# Minibinder mutations against an Actinomycetes protease inhibitor protein

The target is a protease inhibitor protein from Actinomycetes, possibly a single domain of it.

Target sequence: MHTLAKAATSLLTAGSAAVILSAGTAHATLTTPTATTFLGAFHLTRTGFAGDAGATDLACFTVQGGEQAPTVLGAGAVTDPDAACRELAVADGDPALLLVHPAWTTSDLVAPVTVTVSGSWGPADVSWSHTFLNSSQLAKYTGDVFGF

Starting binder sequence: MSAKTLLEKLEILIEYLEDNPDDKQQDYFLKALISFIKSFIGAAKDADPGDDKDTDPSDKAGEYPELESLLEYLEDMLERLEKQ

The predicted pose of the binder on its target:
């Protein structure tokens, strides 16, 4: 489990040796280091009309260099993981609080889409499920979070 | 997403996993890392599907051999973690 150093070494064989070796420079330099804060990680599912289904995983974190404002970044099989994580961070990782596009109007078509979130955000365990009336309603509330 | 961006984010997530070996949340981050690598490999294949007609089909499987090897290693590690 704690042998992920082998994974970092494997990236060296991909022609990325400078990346692995540069990790030491973040600790040794007198310049302002990049600080990383880990926000959370989720398993996400979406089941749409006619049983169209998808699942992915998303990790969210911030990076900050010097006195710049922190930048929220994401990693996962989502079309725009950075946007998804930014939107989740605004909701403090609580998917029930997501309202990304409050001014959008939505379709009245009945074509239910069910989504789930499971994982953690900071110290909190998160488990949430919701059925939206249609994909238009899903997009208004959740933005990029279930864009996979 | 560029390979440079992928490698930068991979380094961040790998460092998290190394620094937090006993974190009960580690499986969620490991799953996200695996998903992230799969997404990059899939997107790269979609962006450049068969544009090299002279390429033997077996050679396309090796376009990102180091990432595919890393993915296999990480999936193996996740399986071991979930069994413990």
């Amino acid at each position: 489990m704690h042998t992920l150093a082998k994974a970092a070494t494997s990236l060296l064989t991909a022609g990325s040796a400078a990346v692995i070796l540069s990790a030491g420079t973040a600790h040794a330099t007198l310049t302002t280091p990049t600080a990383t804060t880990f926000l959370g990680a989720f398993h996400l599912t979406r089941t749409g009309f006619a049983g169209d289904a998808g699942a992915t995983d998303l990790a969210c974190f911030t990076v900050q260099g010097g006195e710049q404002a922190p930048t929220v970044l994401g990693a996962g099989a989502v079309t725009d993981p950075d946007a998804a994580c930014r939107e989740l961070a605004v909701a403090d990782g609580d998917p029930a609080l997501l309202l990304v596009h409050p001014a959008w109007t939505t379709s009245d078509l009945v074509a239910p889409v069910t989504v789930t979130v499971s994982g953690s955000w900071g110290p909190a365990d998160v488990s949430w499920s919701h059925t939206f009336l249609n994909s238009s309603q899903l997009a208004k509330y959740t933005g990029d979070v279930f864009g996979f | 997403m560029s390979a440079k961006t992928l490698l930068e984010k991979l380094e961040i997530l790998i460092e998290y996993l190394e620094d937090n070996p006993d974190d009960k949340q580690q499986d969620y981050f490991l799953k996200a890392l695996i998903s992230f690598i799969k997404s990059f490999i899939g997107a790269a294949k979609d962006a450049d599907p068969g544009d090299d007609k002279d390429t033997d089909p077996s050679d396309k499987a090796g376009e990102y051999p180091e990432l595919e090897s890393l993915l296999e290693y990480l999936e193996d590690m996740l399986e071991r973690l979930e069994k413990q």

All structures here are computed models of target and binder, and every binding outcome is a prediction, not a measurement.

## Step 1. F29->I

For F29->I, in the binder's second helix, the predicted binding verdict is strongly favorable. The phenylalanine lies against target F38, G40, A41 and A59, whereas the isoleucine meets target F38 and F61. The binder repositions, with its K9 and L13 reaching target L73 and its Y16 reaching target T36, while its I12 and Q25 give up contacts. A smaller, branched side chain probably lets the helices settle better onto the target's strands. The variant becomes the reference.

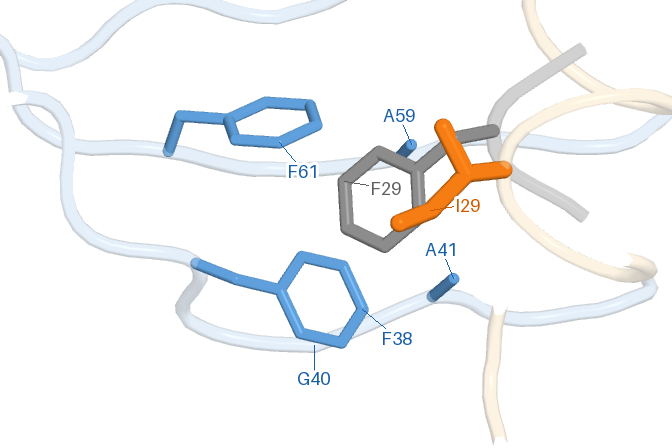
F29->I beside target F38, G40, A41, A59 and F61, with the old side chain gray, the new one orange and target residues blue. Throughout, dashed lines are the polar contacts of just the one model drawn; some don't hold up in repeat predictions, and the text doesn't count them.

## Step 2. E18->R + I29->F

Against the reference, E18->R + I29->F is predicted to be worse. Binder position 18, in the first helix, has no lasting target contact with either charge. The restored F29 returns to target F38, G40, A41 and A59, and the new contacts with target L73 and T36 disappear. Because this reverses the rearrangement of step 1, the phenylalanine is the likelier cause. The reference keeps E18 and I29.

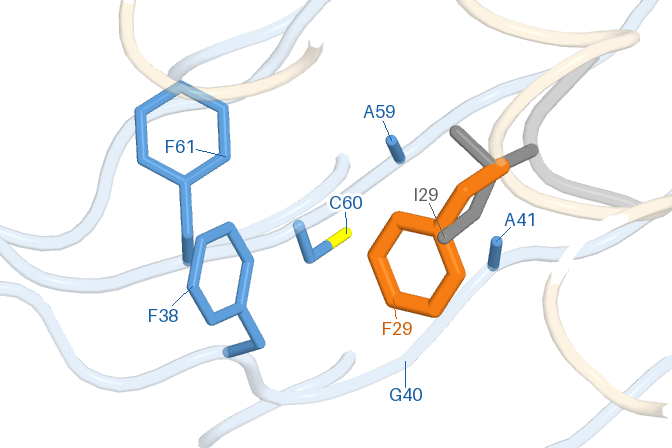
I29->F with target F38, G40, A41, A59 and F61.

## Step 3. Y16->V + A32->Q

In the modeled complex, Y16->V + A32->Q binds far less favorably than the reference. The variant has no reliable placement, so only the old contacts can be read. Binder Y16, in the first helix, covers target T36, F38 and F61, and A32, in the second, sits against target D57, L58 and A59. Valine may be too short for the first site and glutamine too long for the second, but their effects cannot be separated. Neither is kept.

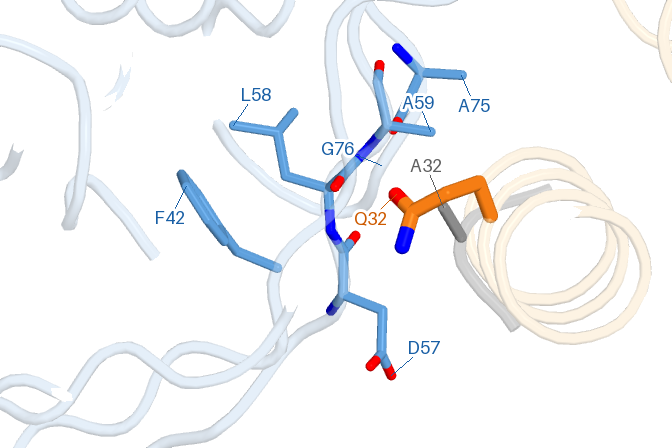
A32->Q, superposed on the reference pose, with target D57, L58, A59 and A75.

## Step 4. D23->N + F36->Q

Grafting D23->N + F36->Q onto the reference greatly improves its predicted grip. In the loop between the binder's first two helices, D23 only grazes target F38, whereas N23 rests against it. Nearby, binder Q25 gains contact with target A41 and S120, including a hydrogen bond to the A41 backbone.

In the second helix, binder F36 lies on target A75, G76 and P81, while Q36 touches G76 and hydrogen-bonds to its backbone. Binder A32 and S39 lose contact with target A59 and A77, respectively. A neutral amide plausibly suits an aromatic neighbor better than a carboxylate does, and glycine leaves its backbone accessible to a polar partner. Neither mutation can take sole credit, and both enter the reference.

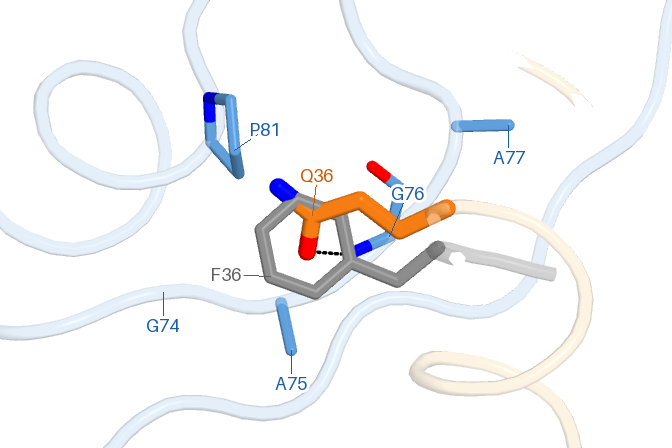
F36->Q with target G74, A75, G76, A77 and P81.

## Step 5. K9->F

The computed verdict on K9->F is strongly unfavorable. From the binder's first helix, K9 lies along target L73, donates a hydrogen bond to the backbone of target G74 and forms a salt bridge with target D82. Phenylalanine can supply neither polar interaction, which probably explains why the variant cannot be docked with confidence. K9 stays.

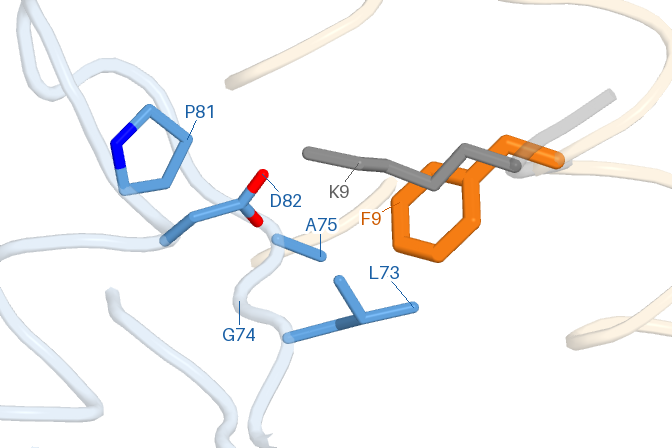
K9->F with target L73, G74, A75, P81 and D82.

## Step 6. Y16->W + I29->V

Y16->W + I29->V is predicted to be about equivalent to the reference. Although the pose moves, binder W16 keeps the tyrosine's contacts with target T36, F38 and F61, and V29 keeps the isoleucine's with target F38, A59 and F61. This largely hydrophobic patch appears to accept another aromatic at 16 together with another branched aliphatic at 29. The reference is unchanged.

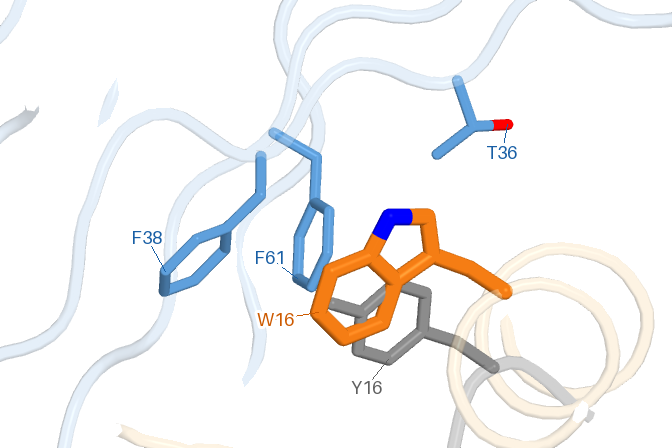
Y16->W with target T36, F38 and F61.

## Step 7. K9->T + Q36->D

Modeling indicates that K9->T + Q36->D binds far less favorably than the reference. No dependable pose emerges. Threonine at binder position 9 is uncharged and probably too short to bridge target G74 and D82. Aspartate at 36 lacks the reach and the donor group of the glutamine that bonds to target G76. Either loss could be responsible, and both mutations are dropped.

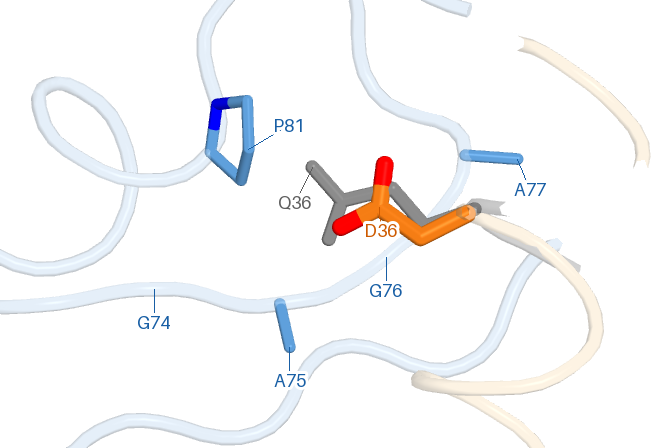
Q36->D, superposed on the reference pose, with target G74, A75, G76, A77 and P81.

## Step 8. M1->R

Introducing M1->R leaves the predicted grip essentially unchanged. Neither side chain makes steady contact with the target from the binder's N-terminus, so the added charge seems to find no partner. The reference keeps M1.

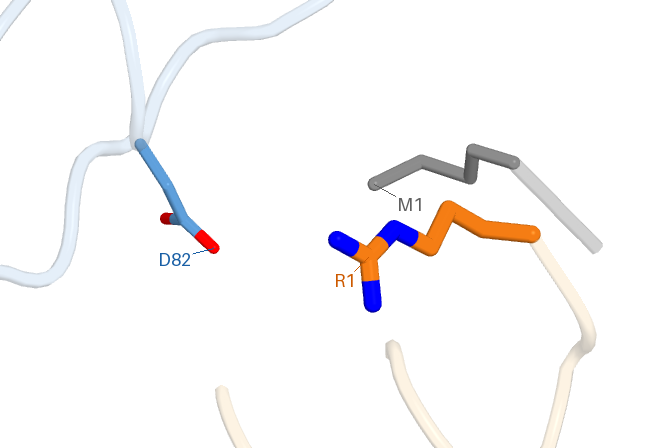
M1->R with target D82.

## Step 9. I14->T + Q36->D

For I14->T + Q36->D, the predicted verdict is strongly unfavorable. Binder D36 touches target A75 and G76 but lacks the glutamine's backbone hydrogen bond. In the first helix, T14 meets target L4, whereas I14 has no regular partner. The pose changes and some contacts form, but binder K9, Y16 and N23 lose their hold on target L73, F61 and F38, respectively.

Both variants carrying D36 fare badly, which suggests that a short, charged side chain is a poor match for this stretch of backbone, although neither tests it alone. The reference stands.

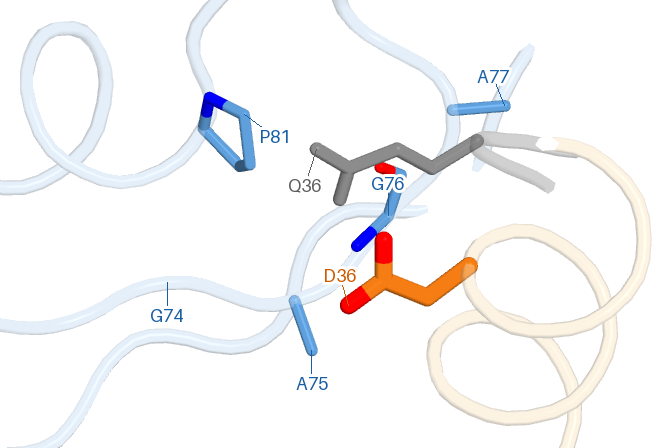
Q36->D with target G74, A75, G76, A77 and P81.

## Step 10. L70->A

Relative to the reference, L70->A is computed to be about equal. L70, in the binder's third helix, has no persistent target contact, and the alanine only brushes target L12 in a shifted pose. This position appears to contribute little to the interface, and L70 is retained.

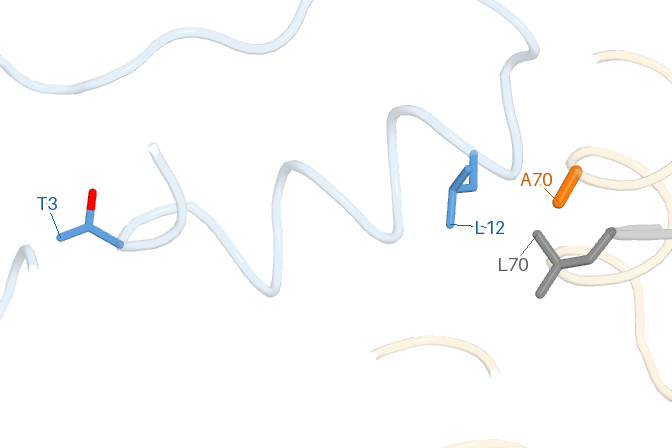
L70->A with target T3 and L12.

## Step 11. A32->N

The A32->N variant is modeled as binding far less favorably than the reference. Binder A32 fits its methyl group against target D57, L58 and A75, and with asparagine there the complex has no well-defined pose. The likely reason is that the helix passes too close to the target to admit a larger, polar group. This single mutation also suggests that Q32 could account for the outcome of step 3. A32 stays.

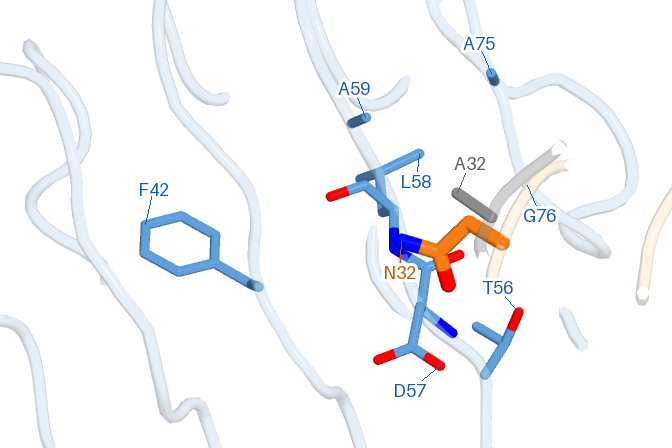
A32->N, superposed on the reference pose, with target D57, L58, A59 and A75.

## Step 12. E15->K

Adding E15->K makes little difference to the predicted grip. Neither residue engages the target steadily from this site in the binder's first helix, which may be why a charge reversal is tolerated. The mutation is not adopted.

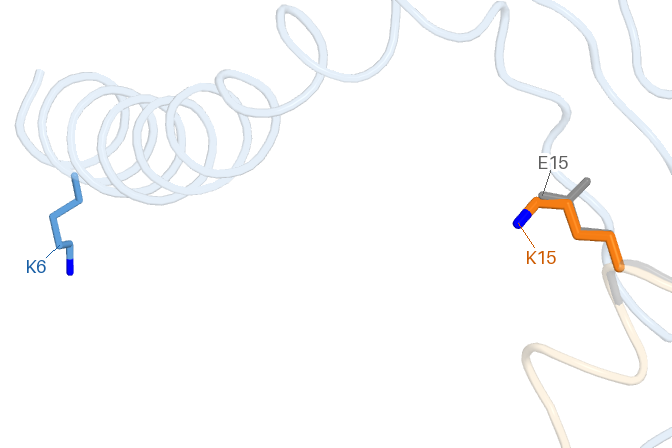
E15->K with target K6.

## Step 13. L10->R

The modeled verdict on L10->R is strongly unfavorable. L10, in the binder's first helix, makes no lasting target contact. The arginine hydrogen-bonds to the backbone of target G74, and binder K9 loses its own bond to that residue. The new interaction thus seems to displace an existing one, and removing the leucine may also disturb the binder's internal packing. L10 is kept.

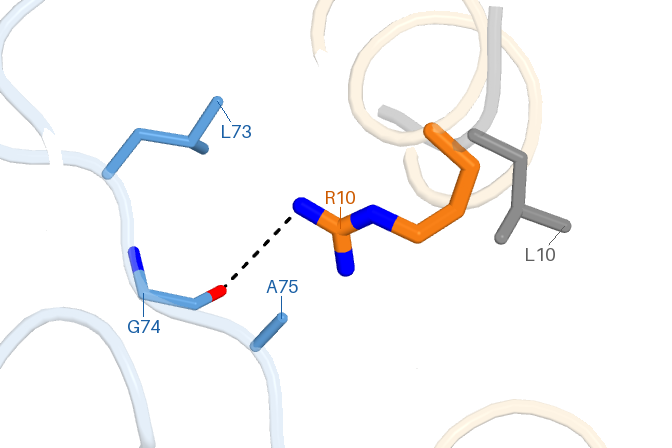
L10->R with target L73, G74 and A75.

## Step 14. S35->L

S35->L and the reference are predicted to be roughly equivalent. In the binder's second helix, the serine just grazes target A77, while the leucine rests on target T56 and D57. These polar partners probably offer a hydrophobic side chain little reward for the extra contact. The reference keeps S35.

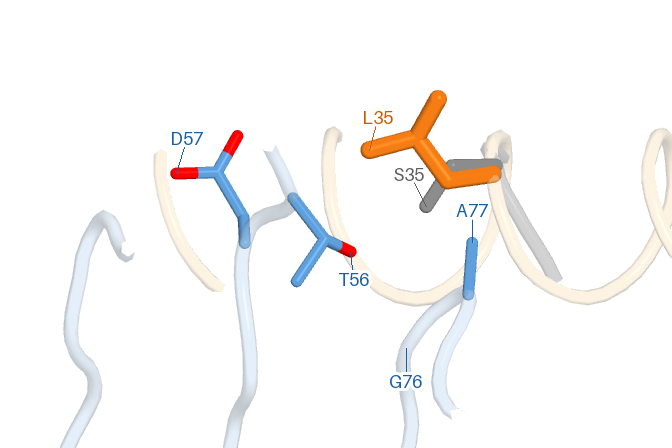
S35->L with target T56, D57, G76 and A77.

## Step 15. N23->D + E66->V

In the model, N23->D + E66->V binds less favorably than the reference. Binder position 66, in the third helix, has no steady target contact before or after. D23 largely withdraws from target F38, the pose shifts, and binder Q25 loses target A41 and S120, along with its backbone hydrogen bond. Binder A32 regains target A59.

The loop contacts gained in step 4 are undone even with Q36 present, suggesting that N23 helps seat the loop, though an effect of V66 is not excluded. Neither mutation is carried forward.

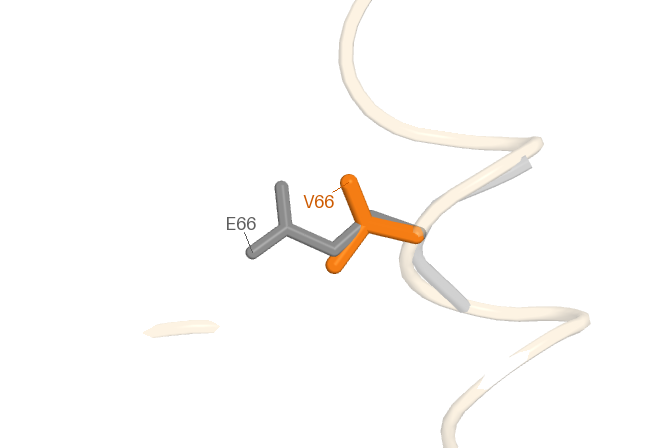
E66->V, with the reference binder superposed on the new pose and no target residue near enough to draw.

## Step 16. E66->D

Placing E66->D in the reference leaves its computed grip about the same. The mutation shortens a third-helix side chain while preserving its charge, and neither form holds on to the target. E66 remains.

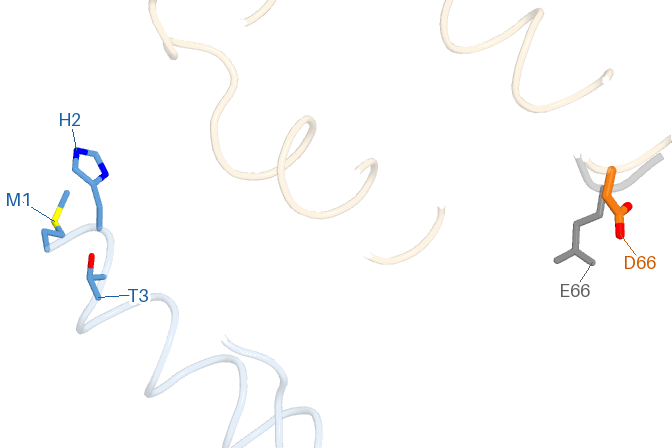
E66->D with target M1, H2 and T3.

## Step 17. E11->T

For E11->T, the predicted verdict is neutral. Position 11 lies in the binder's first helix and has no consistent target partner as glutamate or threonine, so its negative charge appears dispensable. The reference is unchanged.

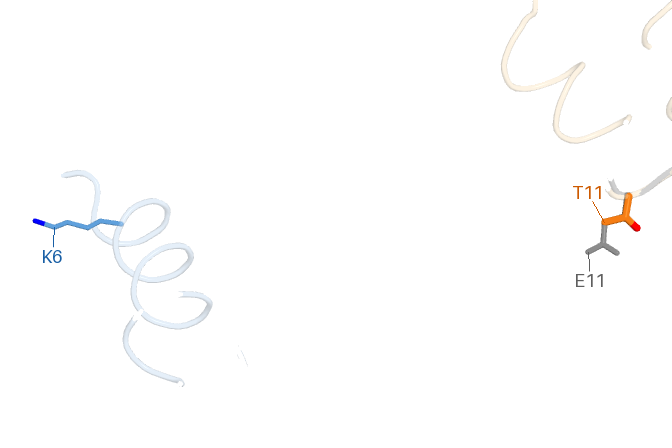
E11->T with target K6.

## Step 18. L10->W + L33->M

Compared with the reference, L10->W + L33->M is predicted to be worse. Binder W10 gains a contact with target A75, while at position 33, in the second helix, methionine only skims the A75 that leucine sits against. The tryptophan may crowd this area, or the methionine may fill it less well. As in step 13, a new contact from position 10 brings no net gain, but here the cause is not isolated. Both leucines stay.

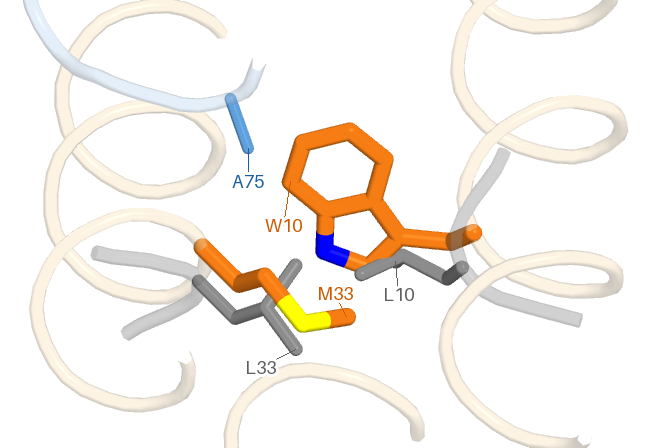
L10->W + L33->M with target A75.

## Step 19. E11->R

The E11->R variant is expected to bind about as favorably as the reference. Arginine, like glutamate and threonine, finds no steady target partner at binder position 11, which appears indifferent to charge. E11 is retained.

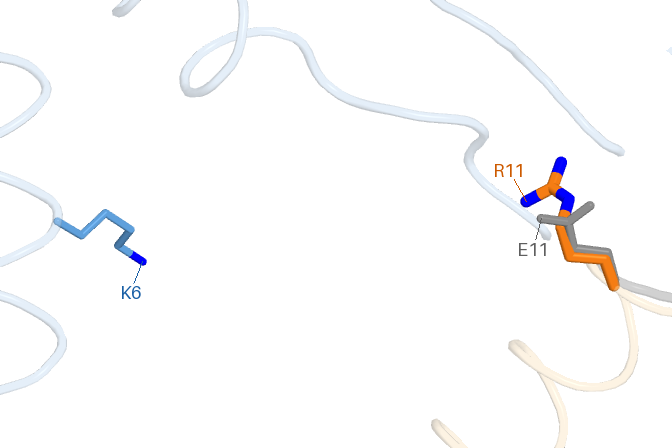
E11->R with target K6.

## Final design

The best design is the reference established in step 4, carrying D23->N + F29->I + F36->Q. It is predicted to bind far better than the starting binder, and its interface is modeled with confidence.

Final binder sequence: MSAKTLLEKLEILIEYLEDNPDNKQQDYILKALISQIKSFIGAAKDADPGDDKDTDPSDKAGEYPELESLLEYLEDMLERLEKQ

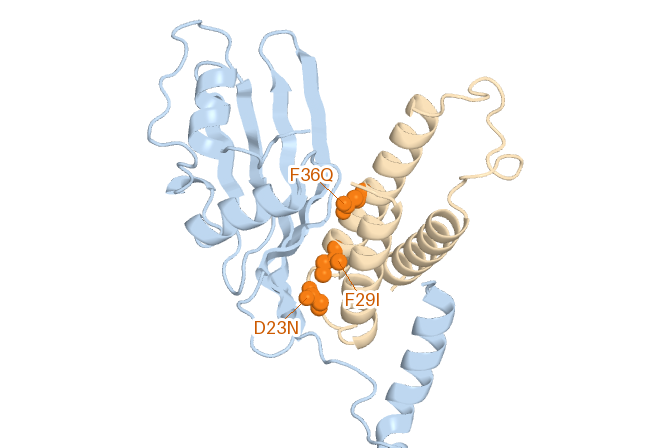
The final complex, with the target pale blue, the binder pale orange and the side chains that differ from the start as orange spheres.

## What the predictions favor

The predictions favor hydrophobic coverage of the target's strands around F38, F61 and L73. Binder L13, an aromatic at 16 and a branched aliphatic at 29 provide it. Tyrosine with isoleucine and tryptophan with valine fare similarly at the last two positions, while phenylalanine at 29 is disfavored. Binder A32 and L33 lie against target A75, and position 32 appears to need a very small side chain.

Around this patch, the models favor polar groups that can reach the target's backbone. Binder K9 bonds to target G74 and pairs with target D82, and Q36 bonds to target G76. A neutral N23 on target F38 accompanies the bond from binder Q25 to target A41. Binder Y28, against target A41, F42, H43 and G119, and K31, against target D57, complete the interface but are not varied here.

The predictions argue against replacing binder K9, enlarging A32 or putting a long or bulky residue in place of L10. Aspartate at 23 or 36 also looks unfavorable, although that evidence comes from paired mutations. The single mutations tried at binder positions 1, 11, 15, 35, 66 and 70 leave predicted binding about the same.